Engineer: The target is a carboxypeptidase regulatory-like domain-containing protein from Bacteroidota: MLRLNKSLKLVIVTVLILNGASCTKPAGPGGRATVKGKVYAYDFDNTQRYIVSKGYSSAENVYICYGNNSVVGNDVKTSTDGSFEFRYLNKGHYKVFVNSVDTAIKVKGNNTKIPVIKEFDITATSQTIDLGDITINK

The starting nanobody is: QVQLQESGGGLVQPGGSLRLSCAASGFTSSIVLLRWYRQAPGEEREFVAFILRRSTLTNYADSVKGRFTISRDNGKNTLYLQMNSLKPEDTAVYFCVATNSDQKDSWGQGTQVTVSS

Folding the sequences together gives this model.
């Protein structure tokens, strides 16, 4: 046990060092970077002809995808001023999206949604990315 | 600008299958979202499916879920729609759409799918 553990520990440390020689962690949580932005919404009537209201949207769901992952990694809701953030991110590639009414569908009462997507890269360990406004139709 | 050309439509019997293709050309590096829509004669346009660029995150209309699969070829800038277990109500012109990072849509001209015995 002790002799095996010594040689196994060295082999394990060597393998982990070789695997840790990959200089990058995957995109996602575990870092010190932040992305932020705001969601601005145009609220339309059922016909999508008339703007009922417009402004920064509170309590709006915002989603983030890490790298090329096929699933949403995390979500937050916008604050009362429409702002959102995702903190503690590693370097890597990201997508942030908010669901919007699909204006390609010209049907009264249309509730079909499509994502409005911002793609970005985090290239520094303490970077803050400001996506600005993500504009949606409601 | 992105240009889109659909192909693979045709006449098929109920229960049959077709695979639609949408070839993208031009400034394709800016594409962030790819979609399929369909429109039957006298009907309003209907959402079918979407897929994000460089991801397998997808969504489908309830009417096609489990029968249709959206996909893309990473190297060829080509969007696909695999349509299985086709029904007469799937008869429509099918359009592909690409959305760029500036939220601008480019539309294909459409390909006809007819499901009839």
């Amino acid at each position: 046990m002790l002799r095996l553990n010594k040689s196994l520990k060295l082999v394990i440390v060597t393998v982990l060092i070789l695997n840790g020689a990959s200089c990058t962690k995957p995109a996602g949580p575990g870092g010190r970077a932040t992305v932020k932005g705001k969601v601005y919404a145009y609220d339309f009537d059922n016909t999508q002809r008339y703007i009922v209201s417009k402004g920064y949207s509170s309590a709006e769901n915002v989603y983030i995808c890490y790298g090329n992952n096929s699933v949403v990694g995390n979500d937050v809701k916008t604050s009362t001023d429409g702002s959102f953030e995702f903190r503690y991110l590693n370097k890597g590639h990201y997508k942030v999206f908010v669901n919007s009414v699909d204006t390609a569908i010209k049907v009264k009462g249309n509730n079909t949604k499509i994502p409005v997507i911002k793609e970005f890269d985090i290239t520094a360990t303490s970077q803050t990315i400001d996506l600005g406004d993500i504009t949606i139709n409601k | 600008q992105v240009q889109l050309q659909e192909s693979g439509g045709g006449l098929v019997q109920p229960g049959g299958s077709l695979r639609l293709s949408c070839a993208a050309s031009g400034f394709t590096s800016s594409i962030v979202l790819l979609r399929w829509y369909r429109q039957a004669p006298g009907e309003e346009r209907e959402f079918v499916a979407f897929i994000l660029r460089r991801s397998t995150l997808t969504n489908y209309a309830d009417s096609v879920k489990g029968r249709f699969t959206i996909s893309r070829d990473n190297g060829k800038n080509t969007l696909y729609l695999q349509m299985n277990s086709l029904k007469p109500e799937d008869t429509a012109v099918y359009f592909c759409v690409a959305t760029n990072s500036d939220q601008k849509d480019s539309w294909g001209q459409g390909t006809q799918v007819t499901v009839s015995s």

Where do they meet?

Analyst: All structures and binding outcomes here are model predictions, not measurements. Numbering is sequential along each chain. The binder's V32 and L33 in CDR1, with F50 and L52 in CDR2, cover a target strand bearing P115, I117 and E119. Binder S55 and L57 reach the target loop at N69 and S70. Framework residues meet another loop, where binder R35 forms a salt bridge and Y37 a hydrogen bond with target D102.

Engineer: What does S55L do in CDR2?

Analyst: It comes out behind in the prediction. Leucine touches target C65, N68 and K95, but serine's hydrogen bond to the target N69 backbone disappears, and binder L57 leaves target S70. Those losses may outweigh the new packing.

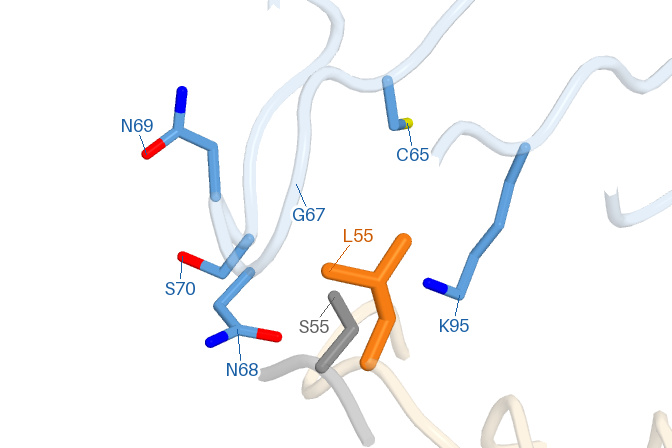
S55L, with the old side chain gray, the new one orange, and target residues including C65, N69 and K95 blue. In every panel, a dashed line is a polar contact in that particular model; the description keeps to bonds found in a majority of the models.

Engineer: And L52F/N100D/Q103N?

Analyst: This variant is expected to be a stronger binder and becomes the working design. F52 keeps target K95 and I117 and adds P115 and F97, the latter no longer touched by binder L57. In CDR3, position 100 has no steady contact either way, while N103 stays against target V116 but loses the hydrogen bond to the I117 backbone. The ring's broader coverage plausibly helps, though no substitution is isolated.

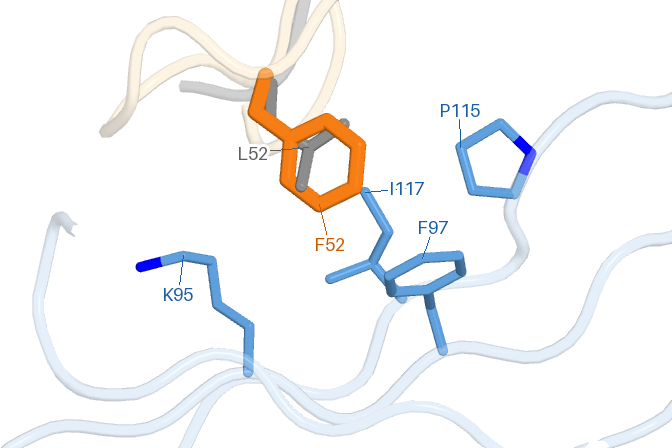
L52F among target K95, F97, P115 and I117.

Engineer: What about L33V in CDR1?

Analyst: It falls far behind in the prediction, with no reliable placement on the target. Leucine rests on target P115 and I117, and valine may be too short to span them.

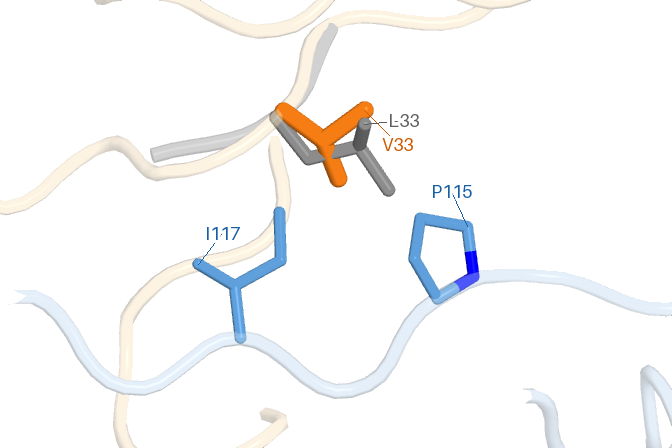
L33V overlaid on the earlier pose, beside target P115 and I117.

Engineer: How does R35Q fare in the framework?

Analyst: A much weaker binder is expected, and its pose is uncertain. Arginine pairs with target D102 and lies against I114. Shorter, neutral glutamine cannot make that salt bridge, which probably explains the loss.

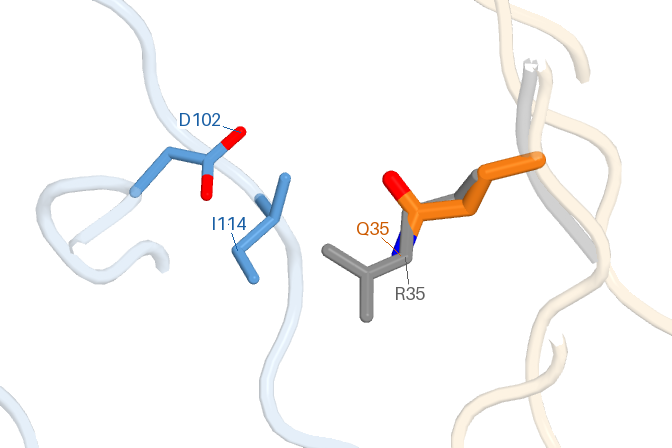
R35Q overlaid on the earlier pose, near target D102 and I114.

Engineer: What happens with L33V/F50K/S55Y?

Analyst: It comes out far behind, without a dependable predicted complex. In the working design, F50 covers target I114 and P115, and S55 touches target N68. Lysine would bring charge to a nonpolar patch, but L33V is damaging alone, so the other substitutions cannot be judged.

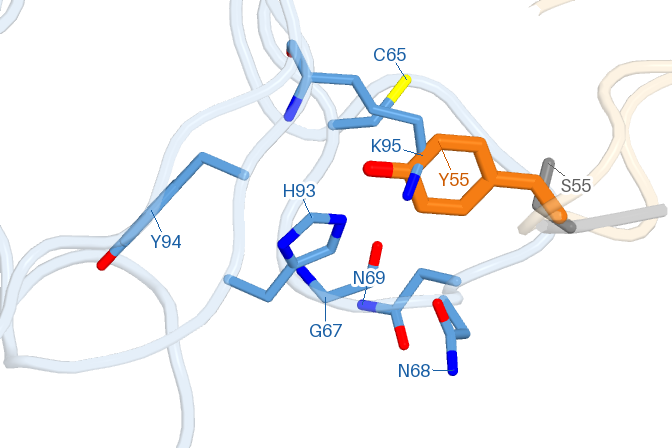
S55Y overlaid on the earlier pose, near target C65, N68, N69 and K95.

Engineer: And L33T?

Analyst: This is also expected to be a far weaker binder, with no clear pose. Threonine shares valine's short, branched shape and adds a hydroxyl, apparently a poor replacement for leucine against target P115 and I117.

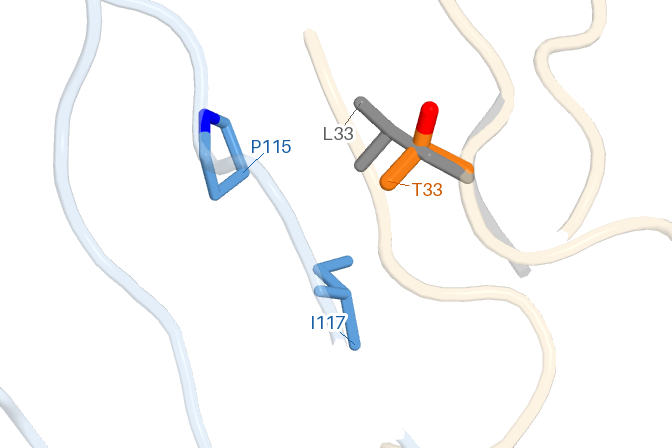
L33T overlaid on the earlier pose, facing target P115 and I117.

Engineer: What does F50L/F52I/R54D do?

Analyst: The prediction puts it far behind and cannot place it reliably. It removes both rings around target P115 and replaces the arginine paired with target E119 by an acid. Lost packing and charge repulsion could each contribute.

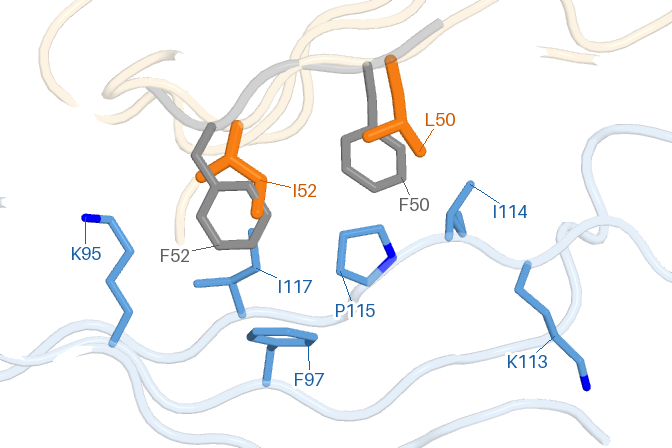
F50L/F52I with target F97, I114, P115 and I117.

Engineer: What about S55L on the current working design?

Analyst: Here it comes out ahead in the prediction and is kept. Leucine again meets target C65, N68 and K95, and the backbone of binder T56 gains a hydrogen bond to target S70. In this background, serine only touches target N68 and has already lost its bond to N69, so replacing it may cost less. The same substitution can have opposite effects in different surroundings.

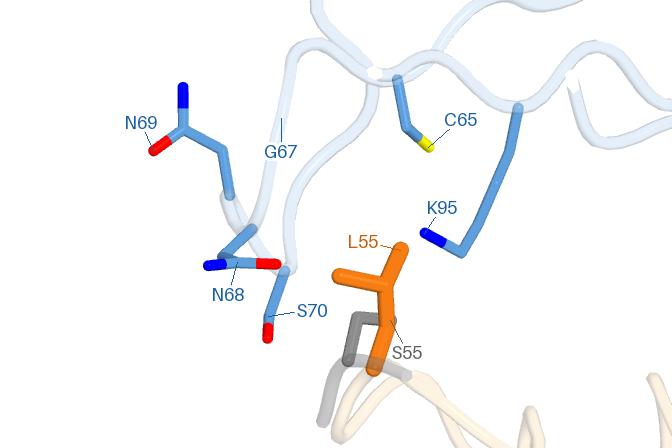
S55L beside target C65, N68, S70 and K95.

Engineer: How does V32Y/T56S/L57I compare?

Analyst: It is expected to be a much weaker binder, with no trustworthy pose. V32 lies against target I117 and E119, where tyrosine might be too bulky. T56 and L57 both contact target S70, so disturbance there is also possible.

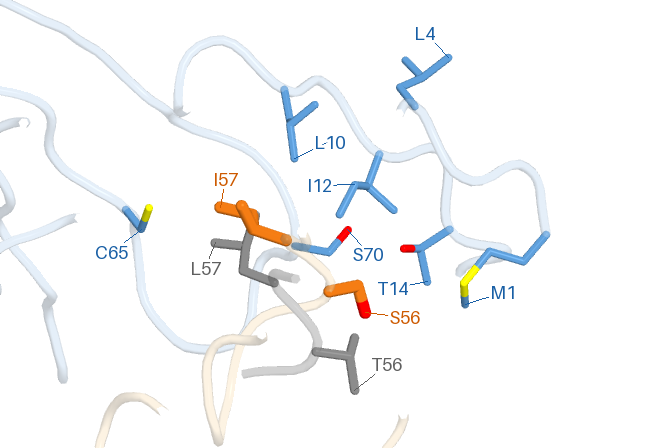
T56S/L57I with target residues including L4, C65 and S70.

Engineer: And F52A?

Analyst: It lands far behind in the prediction. The ring covers target F97, P115 and I117, whereas alanine only grazes I117. Binder L33 also loses target I117, and the contacts of binder residues 55 to 57 rearrange. The ring seems both to cover this hydrophobic patch and to steady its neighbours.

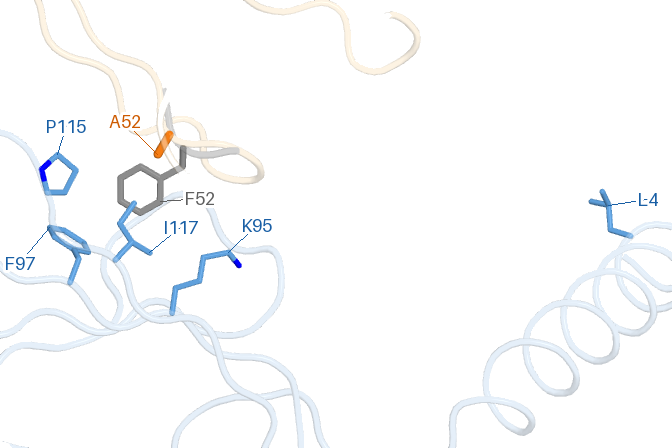
F52A opposite target F97, P115 and I117.

Engineer: What comes of L33F/F50I/L55R?

Analyst: A far weaker binder is expected, and its position is unresolved. Two side chains on target P115 change shape, while arginine would put a positive charge near target K95. Any of these could be responsible.

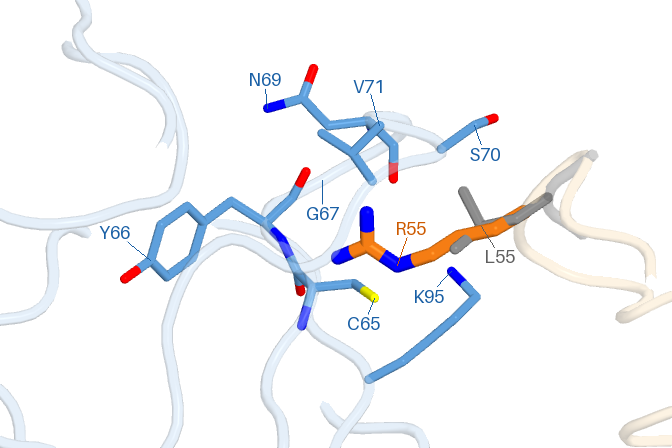
L55R overlaid on the earlier pose, near target C65, S70 and K95.

Engineer: What about T56D?

Analyst: It comes out about level in the prediction and is not adopted. The backbone hydrogen bond to target S70 survives while threonine's side-chain bond goes, suggesting that the latter matters little.

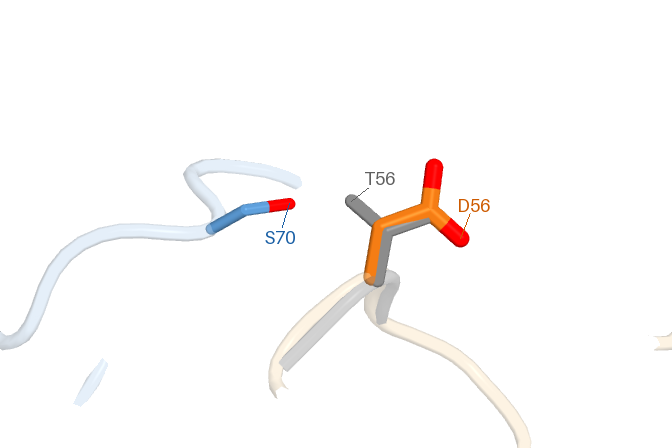
T56D next to target S70.

Engineer: And L55F?

Analyst: It is expected to be a weaker binder. Phenylalanine keeps target C65 and K95 and trades N68 for N69 through V72. Binder R54 gains a backbone hydrogen bond to target K95, and T56 changes how it bonds to target S70. The contacts do not explain the decline.

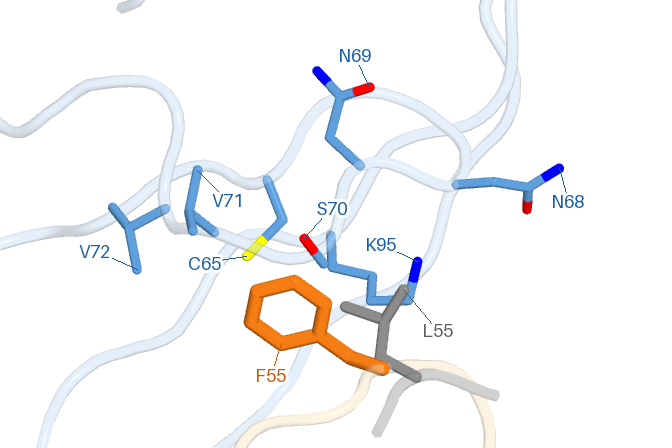
L55F among target C65, N68 through V72, and K95.

Engineer: How does V32T/T56D/L57R fare?

Analyst: It comes out ahead in the prediction and becomes the working design. T32 retains target I117 and E119. D56 only brushes target S70, but R57 hydrogen-bonds to that residue's backbone, where leucine offered only packing. The backbone of binder S101 also gains a bond to target K118. Since T56D alone changes little, the gain may come from the other substitutions or the combination.

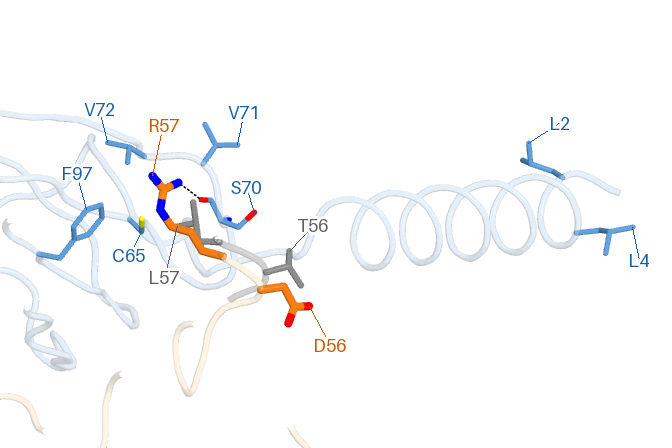
T56D/L57R near target S70, V71, V72 and F97.

Engineer: What does L33F/F52Y/R57D do?

Analyst: It drops far behind, with no convincing predicted pose. Larger side chains might crowd target P115 and I117, and aspartate cannot donate arginine's hydrogen bond to the target S70 backbone. Their effects cannot be separated.

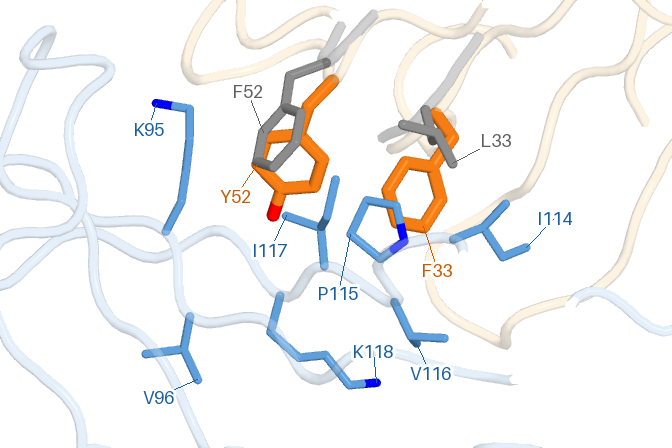
L33F/F52Y overlaid on the earlier pose, near target K95, P115 and I117.

Engineer: And T32V/L55S/R57L?

Analyst: These reversions are expected to give a weaker binder. Position 32 keeps its contacts, but serine touches only target N68, giving up C65, N69, S70 and K95. The hydrogen bonds from binder R57 and S101 also go, although F52 regains target K95. Reduced contact with the target loop is a plausible cause.

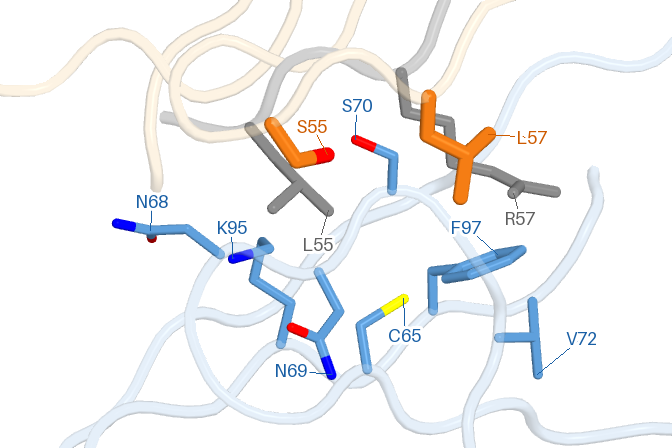
L55S/R57L beside target C65, N68, S70 and K95.

Engineer: What about L33Y/R54K/D102Y?

Analyst: The prediction leaves it far behind, without a reliable pose. The binder's own D102, in CDR3, forms a salt bridge with target K118 that tyrosine cannot make. Lysine may not reproduce R54's pairing with target E119, and Y33 may crowd target P115 and I117. No single cause is established.

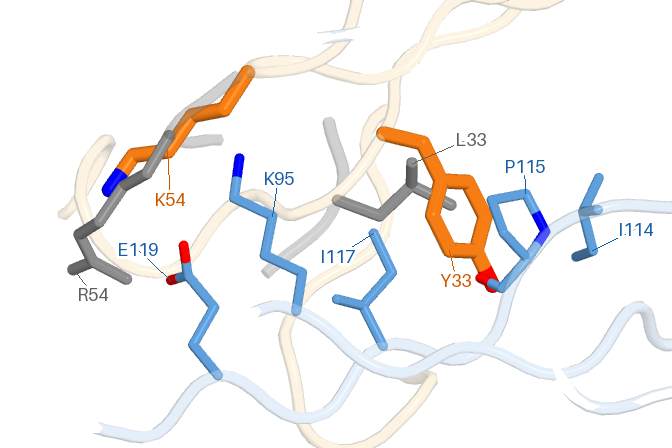
L33Y/R54K with target K95, P115, I117 and E119.

Engineer: Which design is best overall?

Analyst: The one carrying V32T/L52F/S55L/T56D/L57R/N100D/Q103N. It is expected to be a far stronger binder than the start, and its interface is confidently predicted. Its sequence is: QVQLQESGGGLVQPGGSLRLSCAASGFTSSITLLRWYRQAPGEEREFVAFIFRRLDRTNYADSVKGRFTISRDNGKNTLYLQMNSLKPEDTAVYFCVATDSDNKDSWGQGTQVTVSS

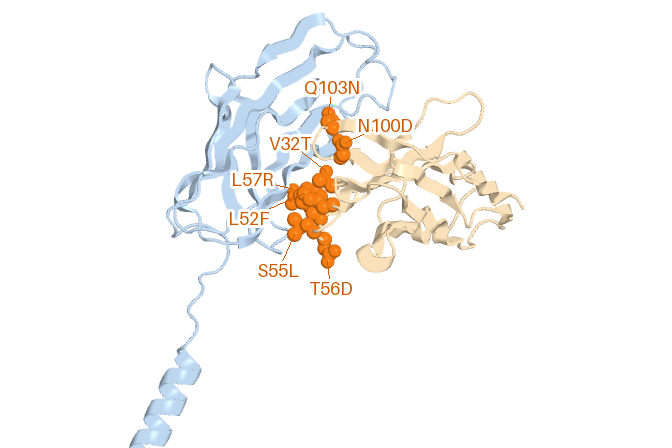
The final complex, with the target pale blue, the binder pale orange, and side chains that differ from the start as orange spheres.

Engineer: What does this target want from a binder?

Analyst: The predictions favor closely fitted hydrophobic side chains over target F97, I114, P115 and I117: leucine at binder position 33 and phenylalanine at 52, both supported by single substitutions, and less certainly phenylalanine at 50. They also favor arginine at 35, facing target D102. Binder R54 and D102 add salt bridges to target E119 and K118, though neither is tested alone.

At the target loop from N68 to S70, the predictions favor leucine at 55 once L52F/N100D/Q103N is present. Arginine at 57 supplies a hydrogen bond as part of a favored combination, and position 56 accepts threonine or aspartate.

They disfavor short, branched residues at 33, alanine at 52, glutamine at 35 and phenylalanine at 55. Aromatics at 33 also deserve caution, although they appear only alongside other substitutions.